The target is a carrier domain-containing protein from the PVC group.

Target sequence: MDENIEQQIKEMIVERLFLKIKPQDMENDKGLIDVYGIDSFNIMEIVVGLEELYGITIKPGEFKLSNFKTVGTIAEFVRSKKK

Starting antibody Fv, with the heavy and light chains each numbered sequentially: VH: QVQLQQSGAELVKPGASVKLSCKASGYSFTLDLIYWVKQRPGQGLEWIGEIWVLHASTNFNEKFKSKATLTVDKSSSTAYMQLSSLTSEDSAVYYCTRGIIMVYWGQGTLVTVSA VL: DIQMTQSPASLSVSVGETVTITCRASENIKDDLAWYQQKQGKSPQLLVYAADILADGVPSRFSGSGSGTQYSLKINSLQSEDFGSYYCQHDYTEYITFGGGTKLEIK

A model of the two together, with the target as the first chain:
């Protein structure tokens, strides 16, 4: 199992969105929109960041909240794309 | 403030084509995901498809693959849907909406197909 | 495609009553379900996403619940502005499907 994907995602999100929290203070199972107040527009910034960070291509049919709701679900999605 | 402004009502003949527009303002269009939804009079909502502006990549309801064409113009922050080979079944209000969560909707464009 | 069966198709109720609208999916949609309100002549408005999370600005008298294949929208103490049509919607697969709708009318 790839270690550090969750930490990499947290670091990317905090940096890309200029959040005022530390990456280690983000929890994997907390909602990005409803808990961390990340604007639904900024989810698209996260998607672009994932393509850049992991060299993956994300298709429009993959833009569903179950994939991008939390750091944990994003990590699962990234792991599935890398195989 | 985020707005999706759709083009005006269309009255068209069977067999013709129509191109509907959805102009975005108040945010960065270039990364956005735009959905199109059909609603026939007195009927429910039906998803047509979506386009991710960044790559101009699309995903369609199979029912609409041969009916609808989705494009974007990044310089004008406008998404387009062209409907071809119009029939009376295409008479409807067409909405655009945006984002991974469909919070913002255009006001709708009425298309009436009449001989 | 995942089928969405929404019930009831219509309701006639009075202000102050509590209403529950249900949506059944033909498969587990893992809480990828949203609820919309549409007033006559207007665009749909998002009420609930992820099955149970209220959208910003939605009054707390609205609540979503459910999991798996069974989902509900509850409206406590109905207000006059709540009359209109309600739709559920899944976004679990690469396809998006709306329920058939529920028309909520004043008694």
């Amino acid at each position: 199992m790839d270690e550090n994907i969750e930490q990499q995602i947290k670091e990317m999100i905090v940096e890309r969105l200029f959040l005022k929290i530390k990456p280690q203070d983000m929890e994997n199972d907390k909602g990005l929109i409803d808990v961390y107040g990340i604007d639904s527009f900024n989810i698209m910034e996260i998607v672009v960041g994932l393509e850049e960070l992991y060299g993956i291509t994300i298709k429009p049919g993959e833009f569903k909240l179950s994939n991008f709701k939390t750091v944990g679900t994003i990590a699962e999605f990234v792991r599935s794309k890398k195989k | 403030q985020v707005q999706l402004q759709q083009s005006g009502a269309e009255l068209v003949k069977p067999g013709a084509s129509v191109k509907l527009s959805c102009k975005a303002s108040g945010y960065s269009f270039t990364l956005d995901l735009i959905y199109w939804v059909k609603q026939r009079p007195g009927q429910g909502l039906e998803w047509i498809g979506e386009i991710w502006v960044l790559h101009a990549s699309t995903n369609f309801n199979e029912k609409f693959k041969s009916k609808a064409t989705l494009t974007v113009d990044k310089s004008s922050s406008t998404a387009y849907m062209q409907l071809s080979s119009l029939t009376s079944e295409d008479s409807a209000v067409y909405y655009c909406t945006r984002g991974i969560i469909m919070v913002y909707w255009g006001q709708g464009t009425l298309v009436t197909v009449s001989a | 495609d995942i089928q969405m069966t929404q019930s009831p198709a219509s309701l006639s109720v009075s202000v102050g009553e509590t209403v529950t609208i249900t949506c059944r999916a033909s498969e587990n949609i893992k809480d990828d379900l949203a609820w919309y309100q549409q007033k006559q002549g207007k665009s749909p408005q998002l009420l609930v996403y992820a099955a149970d999370i209220l959208a910003d600005g939605v009054p707390s008298r609205f609540s979503g619940s459910g999991s798996g294949t069974q989902y509900s929208l509850k409206i406590n103490s109905l207000q006059s502005e709540d009359f209109g049509s309600y739709y559920c919607q899944h976004d679990y697969t690469e396809y998006i499907t709306f329920g058939g709708g529920t028309k909520l009318e004043i008694k």

All structures and binding effects here are predictions from modelled interfaces, not measurements.

## Round 1

What happens when heavy Trp52 goes to Phe and light Tyr49 to Lys? Computed binding goes down sharply. In CDR-H2, Trp52 spans target Met44, Val47, Glu51, Ile58 and Phe63, while the smaller Phe reaches only Met44 and Phe63. In the light framework, Lys49 gives up the tyrosine's packing against target Leu65. Either loss of nonpolar contact could be costly, and the starting design remains the running best.

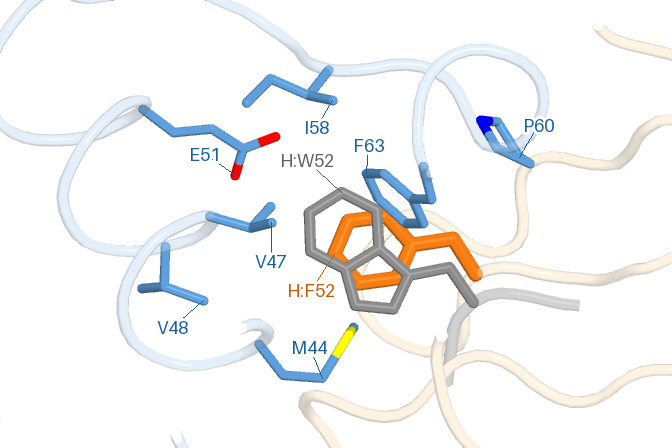
Heavy Trp52 to Phe near target Met44, Val47, Ile58 and Phe63, with the old side chain gray, the new one orange and target residues blue. Only one of the repeated predictions is pictured each time, with dashes for its possible hydrogen bonds; a bond that most other predictions lack is treated as absent in the text.

## Round 2

How does the design take light Ile53 to Tyr with light Thr93 to Lys? It performs about the same in silico, and neither mutation is kept. Tyr53, in CDR-L2, still lies against target Asp34 and also reaches Lys69. Light position 93 hydrogen-bonds to target Lys64 through its own backbone, which probably explains why the side chain can change.

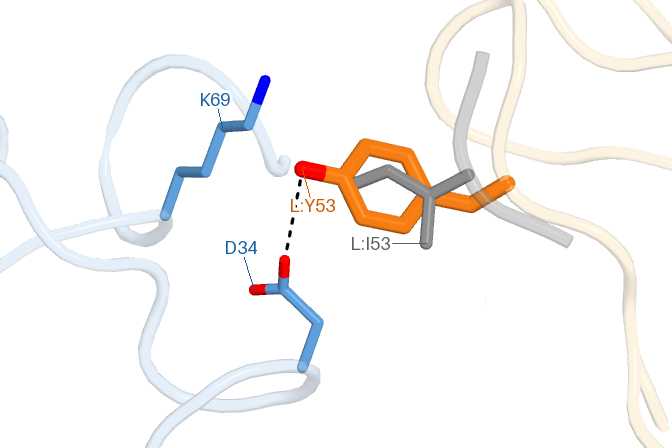
Light Ile53 to Tyr, with target Asp34 and Lys69.

## Round 3

What about two threonines, heavy Asn59 to Thr and light Asp91 to Thr? The pair is predicted to destabilize the complex and is dropped. Heavy Thr59 trades packing for a hydrogen bond to the backbone of target Gly61. Light Thr91, in CDR-L3, only grazes target Lys64, where the aspartate sat close and offered an opposite charge. The new bond evidently does not offset what the pair gives up.

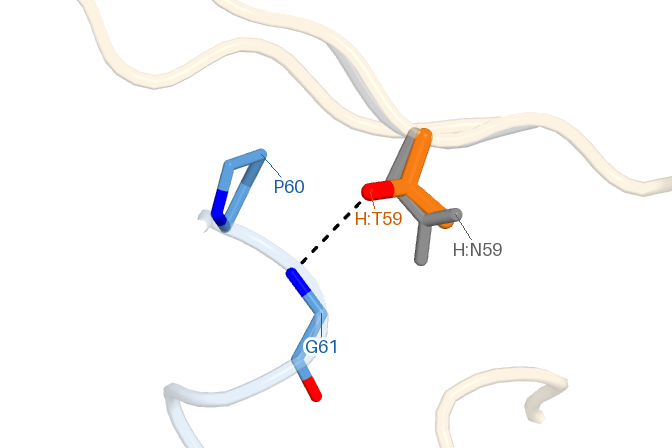
Heavy Asn59 to Thr beside target Pro60 and Gly61.

## Round 4

Does branching matter, as in heavy Leu31 to Ile and light Ile53 to Leu? This design outperforms in silico and becomes the running best, with both mutations carried forward. Heavy Ile31, in CDR-H1, keeps target Glu45 and Val48 and adds Met44, which heavy Leu33 now touches too. Light Leu53 meets target Asp34 as before. Closer packing around the methionine is a plausible cause, though neither mutation is tested alone.

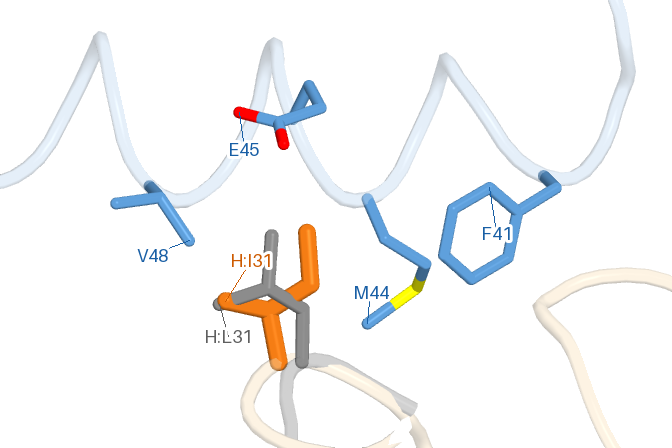
Heavy Leu31 to Ile, with target Met44, Glu45 and Val48.

## Round 5

Suppose heavy Glu50 goes to Phe and light Thr93 to Glu? Computed binding falls, so both are discarded. Heavy Phe50 adds target Phe63 to its Pro60 contact, and light Glu93 retains the backbone bond. Elsewhere, heavy Arg98 leaves target Phe41, and light Asp91 loses the salt bridge it makes with target Lys64 in the running best. The cost may lie in these indirect shifts.

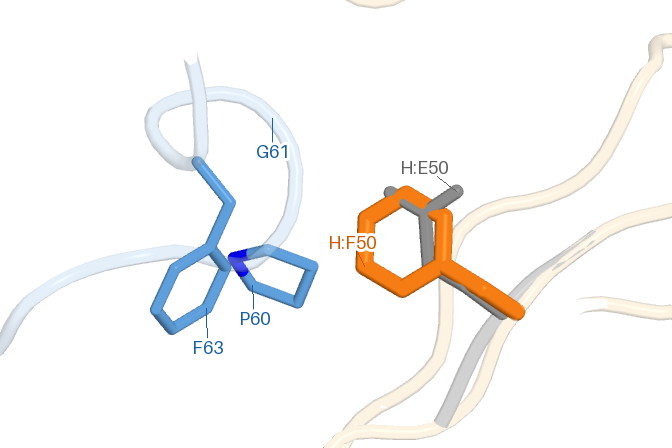
Heavy Glu50 to Phe near target Pro60 and Phe63.

## Round 6

What follows from heavy Asp32 to Ser with heavy Ile100 to Glu? The design underperforms badly in silico and is set aside. Heavy position 32 only brushes target Met44 either way. But Ile100, in CDR-H3, nestles among target Ile43, Phe63, Lys64, Leu65 and Phe68, and Glu loses the lysine and both rings. Placing a charge in this largely hydrophobic pocket is the likely problem.

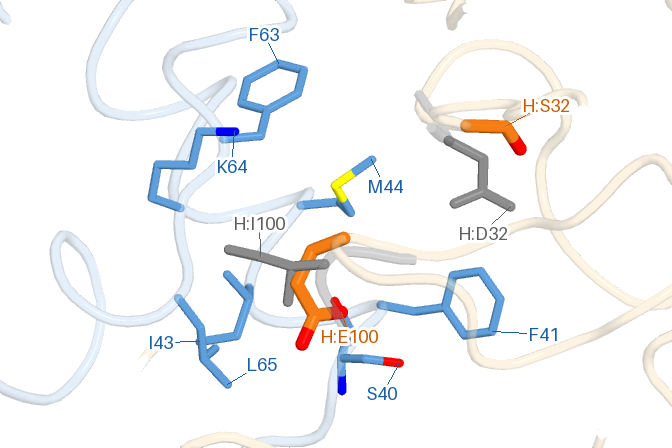
Heavy Ile100 to Glu and heavy Asp32 to Ser, with target Ile43, Met44, Phe63 and Leu65.

## Round 7

Where do heavy Trp52 to Arg and light Glu94 to Asp lead? Computed binding holds steady, and the running best stands. Heavy Arg52 still packs against target Phe63, forms a salt bridge with Glu51 and hydrogen-bonds to the Ile58 backbone, although heavy His55 loses its own bond to Glu51. Light Asp94 settles against target Gly61. Polar contacts seem able to make up for some of the tryptophan's packing.

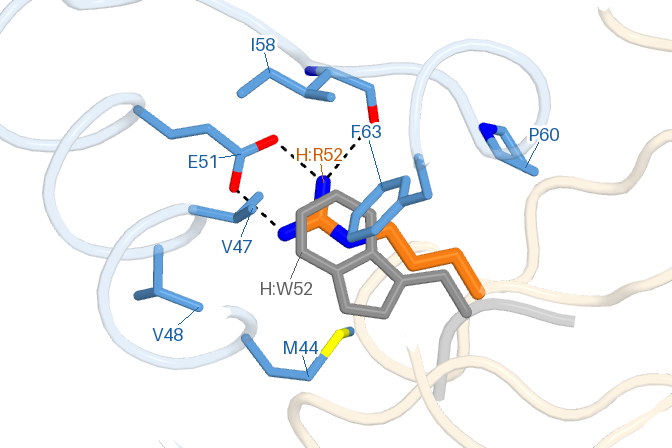
Heavy Trp52 to Arg among target Glu51, Ile58 and Phe63.

## Round 8

What if heavy Leu54 goes to Phe and light Leu53 to Gly? No real change in stability is predicted, and neither is retained. Heavy Phe54 rests on target Val48, which the leucine hardly reached, while light Gly53 has no consistent contact with the target. The effects may cancel, or the light chain's contact with target Asp34 may count for little.

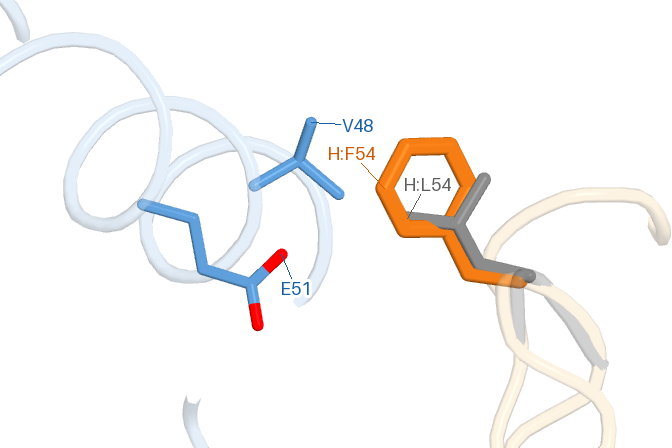
Heavy Leu54 to Phe beside target Val48 and Glu51.

## Round 9

How do heavy Arg98 to Ser and light Asp91 to Gly fare? They finish level with the running best in silico and are not adopted. Heavy Ser98 nearly loses target Phe41, light Gly91 cannot form the salt bridge to target Lys64, and light Asp32 loosens its hold on target Ser66. A new backbone hydrogen bond from heavy Ile100 to target Ser40 may compensate. The salt bridge, then, does not appear indispensable.

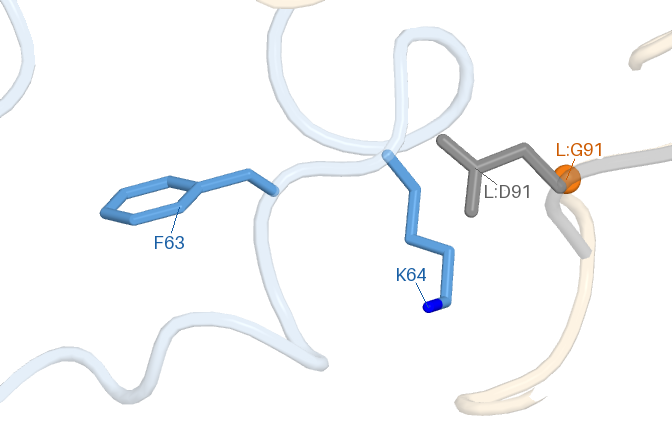
Light Asp91 to Gly, with target Phe63 and Lys64.

## Round 10

What do two rings do, heavy Ile100 to Phe and light Leu53 to Tyr? Computed binding barely moves, so the running best is unchanged. Heavy Phe100 touches the same target residues as isoleucine, suggesting that the pocket accepts either hydrophobic shape. Light Tyr53 gains a hydrogen bond to target Asp34, while light Tyr49 slips off target Leu65.

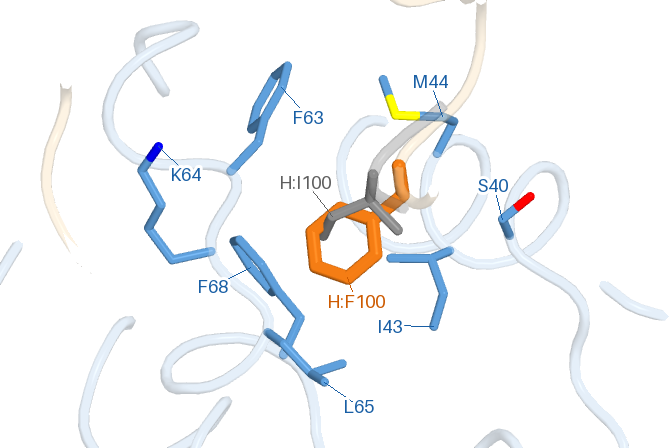
Heavy Ile100 to Phe among target Ile43, Phe63, Leu65 and Phe68.

## Round 11

And heavy Ser57 to Leu with heavy Ile100 to Trp? This variant underperforms in silico and is dropped. Leu57 meets target Pro60 just as serine does. Trp100 reaches target Ile33 and Ser40 but loses Phe68, and the light chain shifts, breaking the Asp91 salt bridge to target Lys64. Tryptophan may be too large to seat well, though the leucine could share the blame.

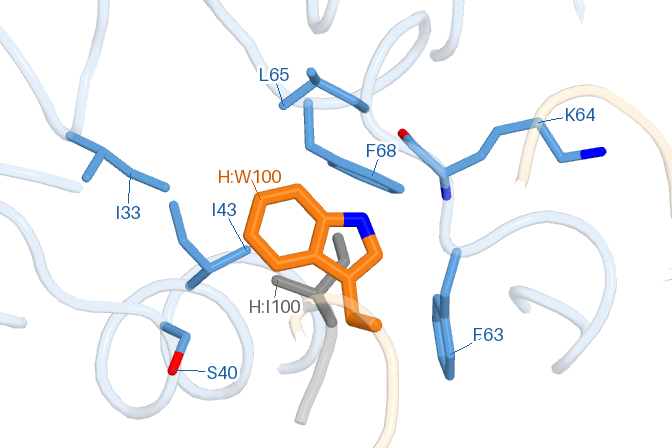
Heavy Ile100 to Trp, with target Ile33, Ser40, Phe63 and Phe68.

## Round 12

What comes of heavy Tyr27 to Arg and light Leu53 to Pro? Predicted stability stays much the same, and neither is kept. Heavy Arg27, in CDR-H1, maintains contact with target Phe41 and adds a salt bridge to Asp39. Light Pro53 scarcely reaches target Asp34, and both heavy Ile100 and light Asp91 lose interactions with target Lys64. Gains and losses appear to balance.

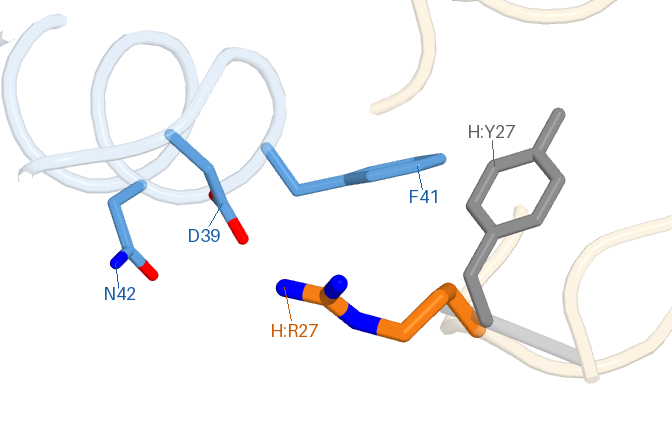
Heavy Tyr27 to Arg near target Asp39 and Phe41.

## Round 13

What about trimming one carbon each, heavy Thr58 to Ser and light Glu94 to Asp? The result is a tie in silico, and the running best stays. Heavy position 58 only skims target Pro60 with either residue. Light Asp94 again lies closer to target Gly61, but this peripheral contact seems to add little.

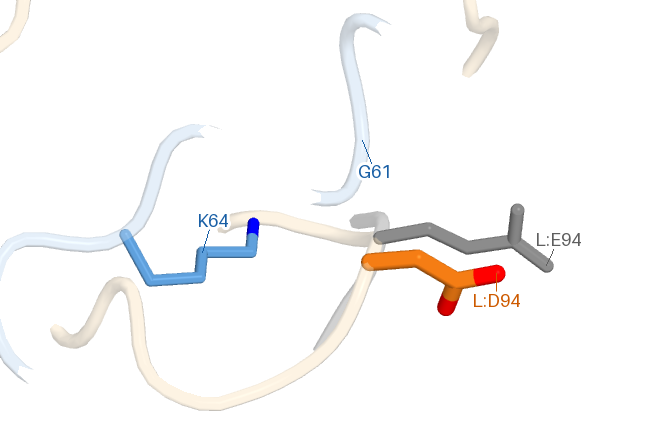
Light Glu94 to Asp, with target Gly61 and Lys64.

## Round 14

How does the complex respond to heavy Ser57 to Thr and heavy Val103 to Asp? The mutations are predicted to stabilize it, and both join the running best. Thr57 stays against target Pro60. In CDR-H3, Val103 hardly touched target Ser40, whereas Asp103 hydrogen-bonds to it, and heavy Arg98 now does so too. Heavy Trp52 loses target Met44. Polar partners for the serine probably help, but the threonine's share cannot be separated out.

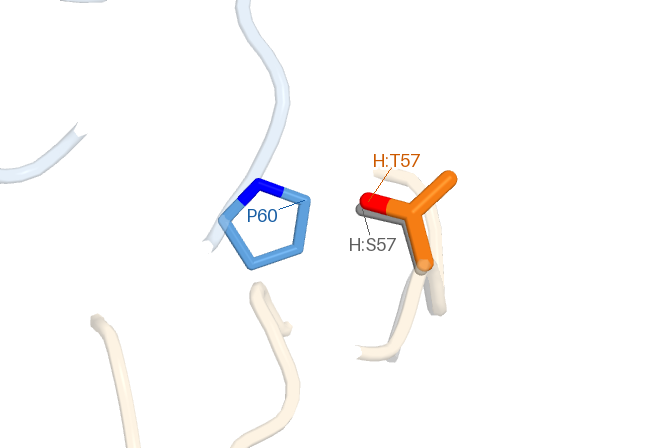
Heavy Ser57 to Thr beside target Pro60.

## Round 15

What happens with heavy Arg98 to Phe and light Glu94 to Tyr? Computed binding goes down, and both are left behind. Heavy Phe98 still packs against target Phe41 but cannot hydrogen-bond to Ser40, while light Tyr94 preserves the contact with target Gly61. Serine was tolerated at heavy 98 in round 9, but the arginine has since gained its Ser40 bond and may now matter more.

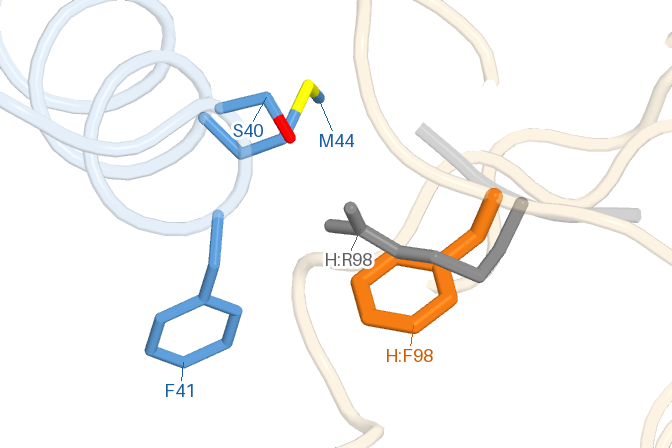
Heavy Arg98 to Phe, with target Ser40 and Phe41.

## Round 16

Do light Leu53 to Phe and light Thr93 to Ile change anything? Computed binding is essentially unaffected, so neither is carried forward. Phe53 covers target Asp34 and Lys69, and Ile93 keeps the backbone bond to target Lys64. As in round 2, both positions seem permissive.

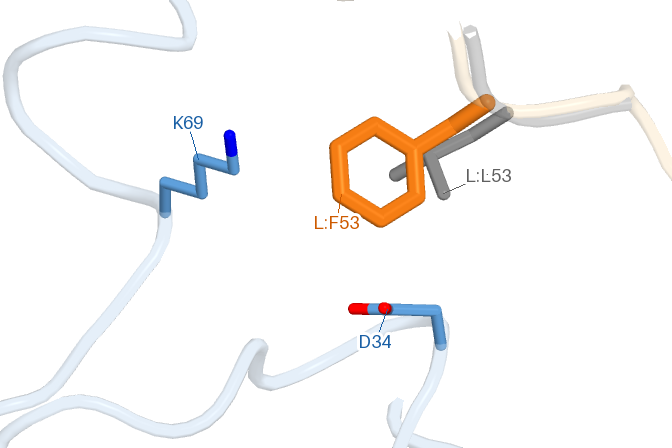
Light Leu53 to Phe near target Asp34 and Lys69.

## Round 17

What is the effect of heavy Asp32 to Met with heavy Trp52 to Tyr? Together they are predicted to destabilize the complex and are discarded. Met32 gains packing on target Phe41 and Met44. Tyr52 hydrogen-bonds to target Glu51 and touches Met44 but loses Val47 and Ile58, and heavy Arg98 loses its bond to target Ser40. Like phenylalanine, and unlike arginine, tyrosine fails to engage Ile58, which may contribute.

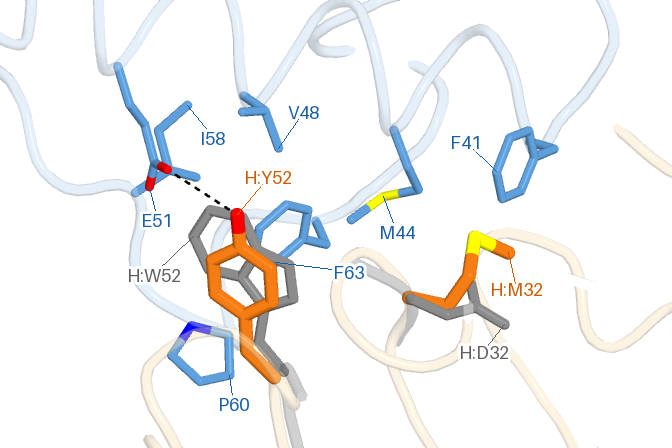
Heavy Trp52 to Tyr and heavy Asp32 to Met, with target Phe41, Met44, Glu51 and Ile58.

## Round 18

How about heavy Tyr27 to Ile and heavy Arg98 to Tyr? The design underperforms in silico, leaving the running best in place. Ile27 makes only glancing contact with target Phe41, and heavy Tyr104 loses that ring as well. Tyr98 stays against Phe41 but, despite its hydroxyl, does not bond to target Ser40. Weaker engagement of both target residues is the likely explanation.

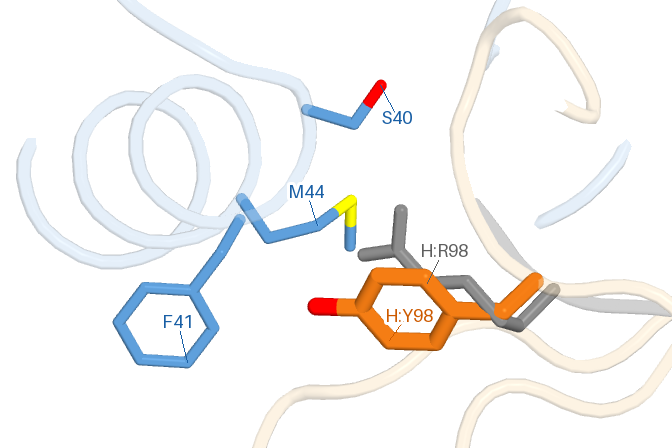
Heavy Arg98 to Tyr beside target Ser40 and Phe41.

## What this target wants

The best design overall comes from round 14 and is predicted to bind better than the start. It carries heavy Leu31 to Ile, Ser57 to Thr and Val103 to Asp, plus light Ile53 to Leu.

Final sequence: VH: QVQLQQSGAELVKPGASVKLSCKASGYSFTIDLIYWVKQRPGQGLEWIGEIWVLHATTNFNEKFKSKATLTVDKSSSTAYMQLSSLTSEDSAVYYCTRGIIMDYWGQGTLVTVSA VL: DIQMTQSPASLSVSVGETVTITCRASENIKDDLAWYQQKQGKSPQLLVYAADLLADGVPSRFSGSGSGTQYSLKINSLQSEDFGSYYCQHDYTEYITFGGGTKLEIK

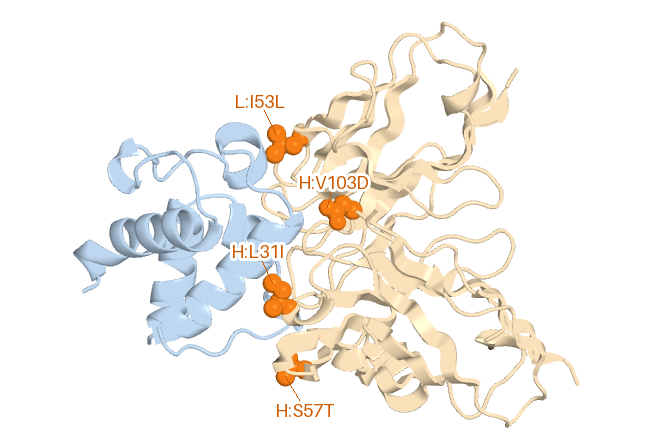
The whole final complex, with the target pale blue, the binder pale orange and side chains that differ from the start as orange spheres.

Since every round pairs two mutations, preferences at single positions are inferences. The predictions favor a hydrophobic anchor, Ile or Phe, at heavy 100 among target Ile43, Phe63, Leu65 and Phe68. At heavy 52 they favor a side chain that engages target Glu51, Ile58 and Phe63 together, as Trp does by packing and Arg partly through polar bonds. Heavy Ile31 suits target Met44 and Val48, and heavy Thr57 fits against Pro60. Target Ser40 is best served by polar partners, heavy Asp103 and Arg98, with heavy Tyr27 and Tyr104 against the neighboring Phe41.

The light chain supplies Tyr49 against target Leu65, Asp32 bonded to Ser66, and a backbone bond from position 93 to Lys64. Light 53 accepts a wide range of side chains.

The predictions argue against Glu or Trp at heavy 100, smaller aromatic rings at heavy 52, and aromatic replacements for heavy Arg98 once it bonds to target Ser40. They also give little reason to add a contact at the cost of established ones nearby.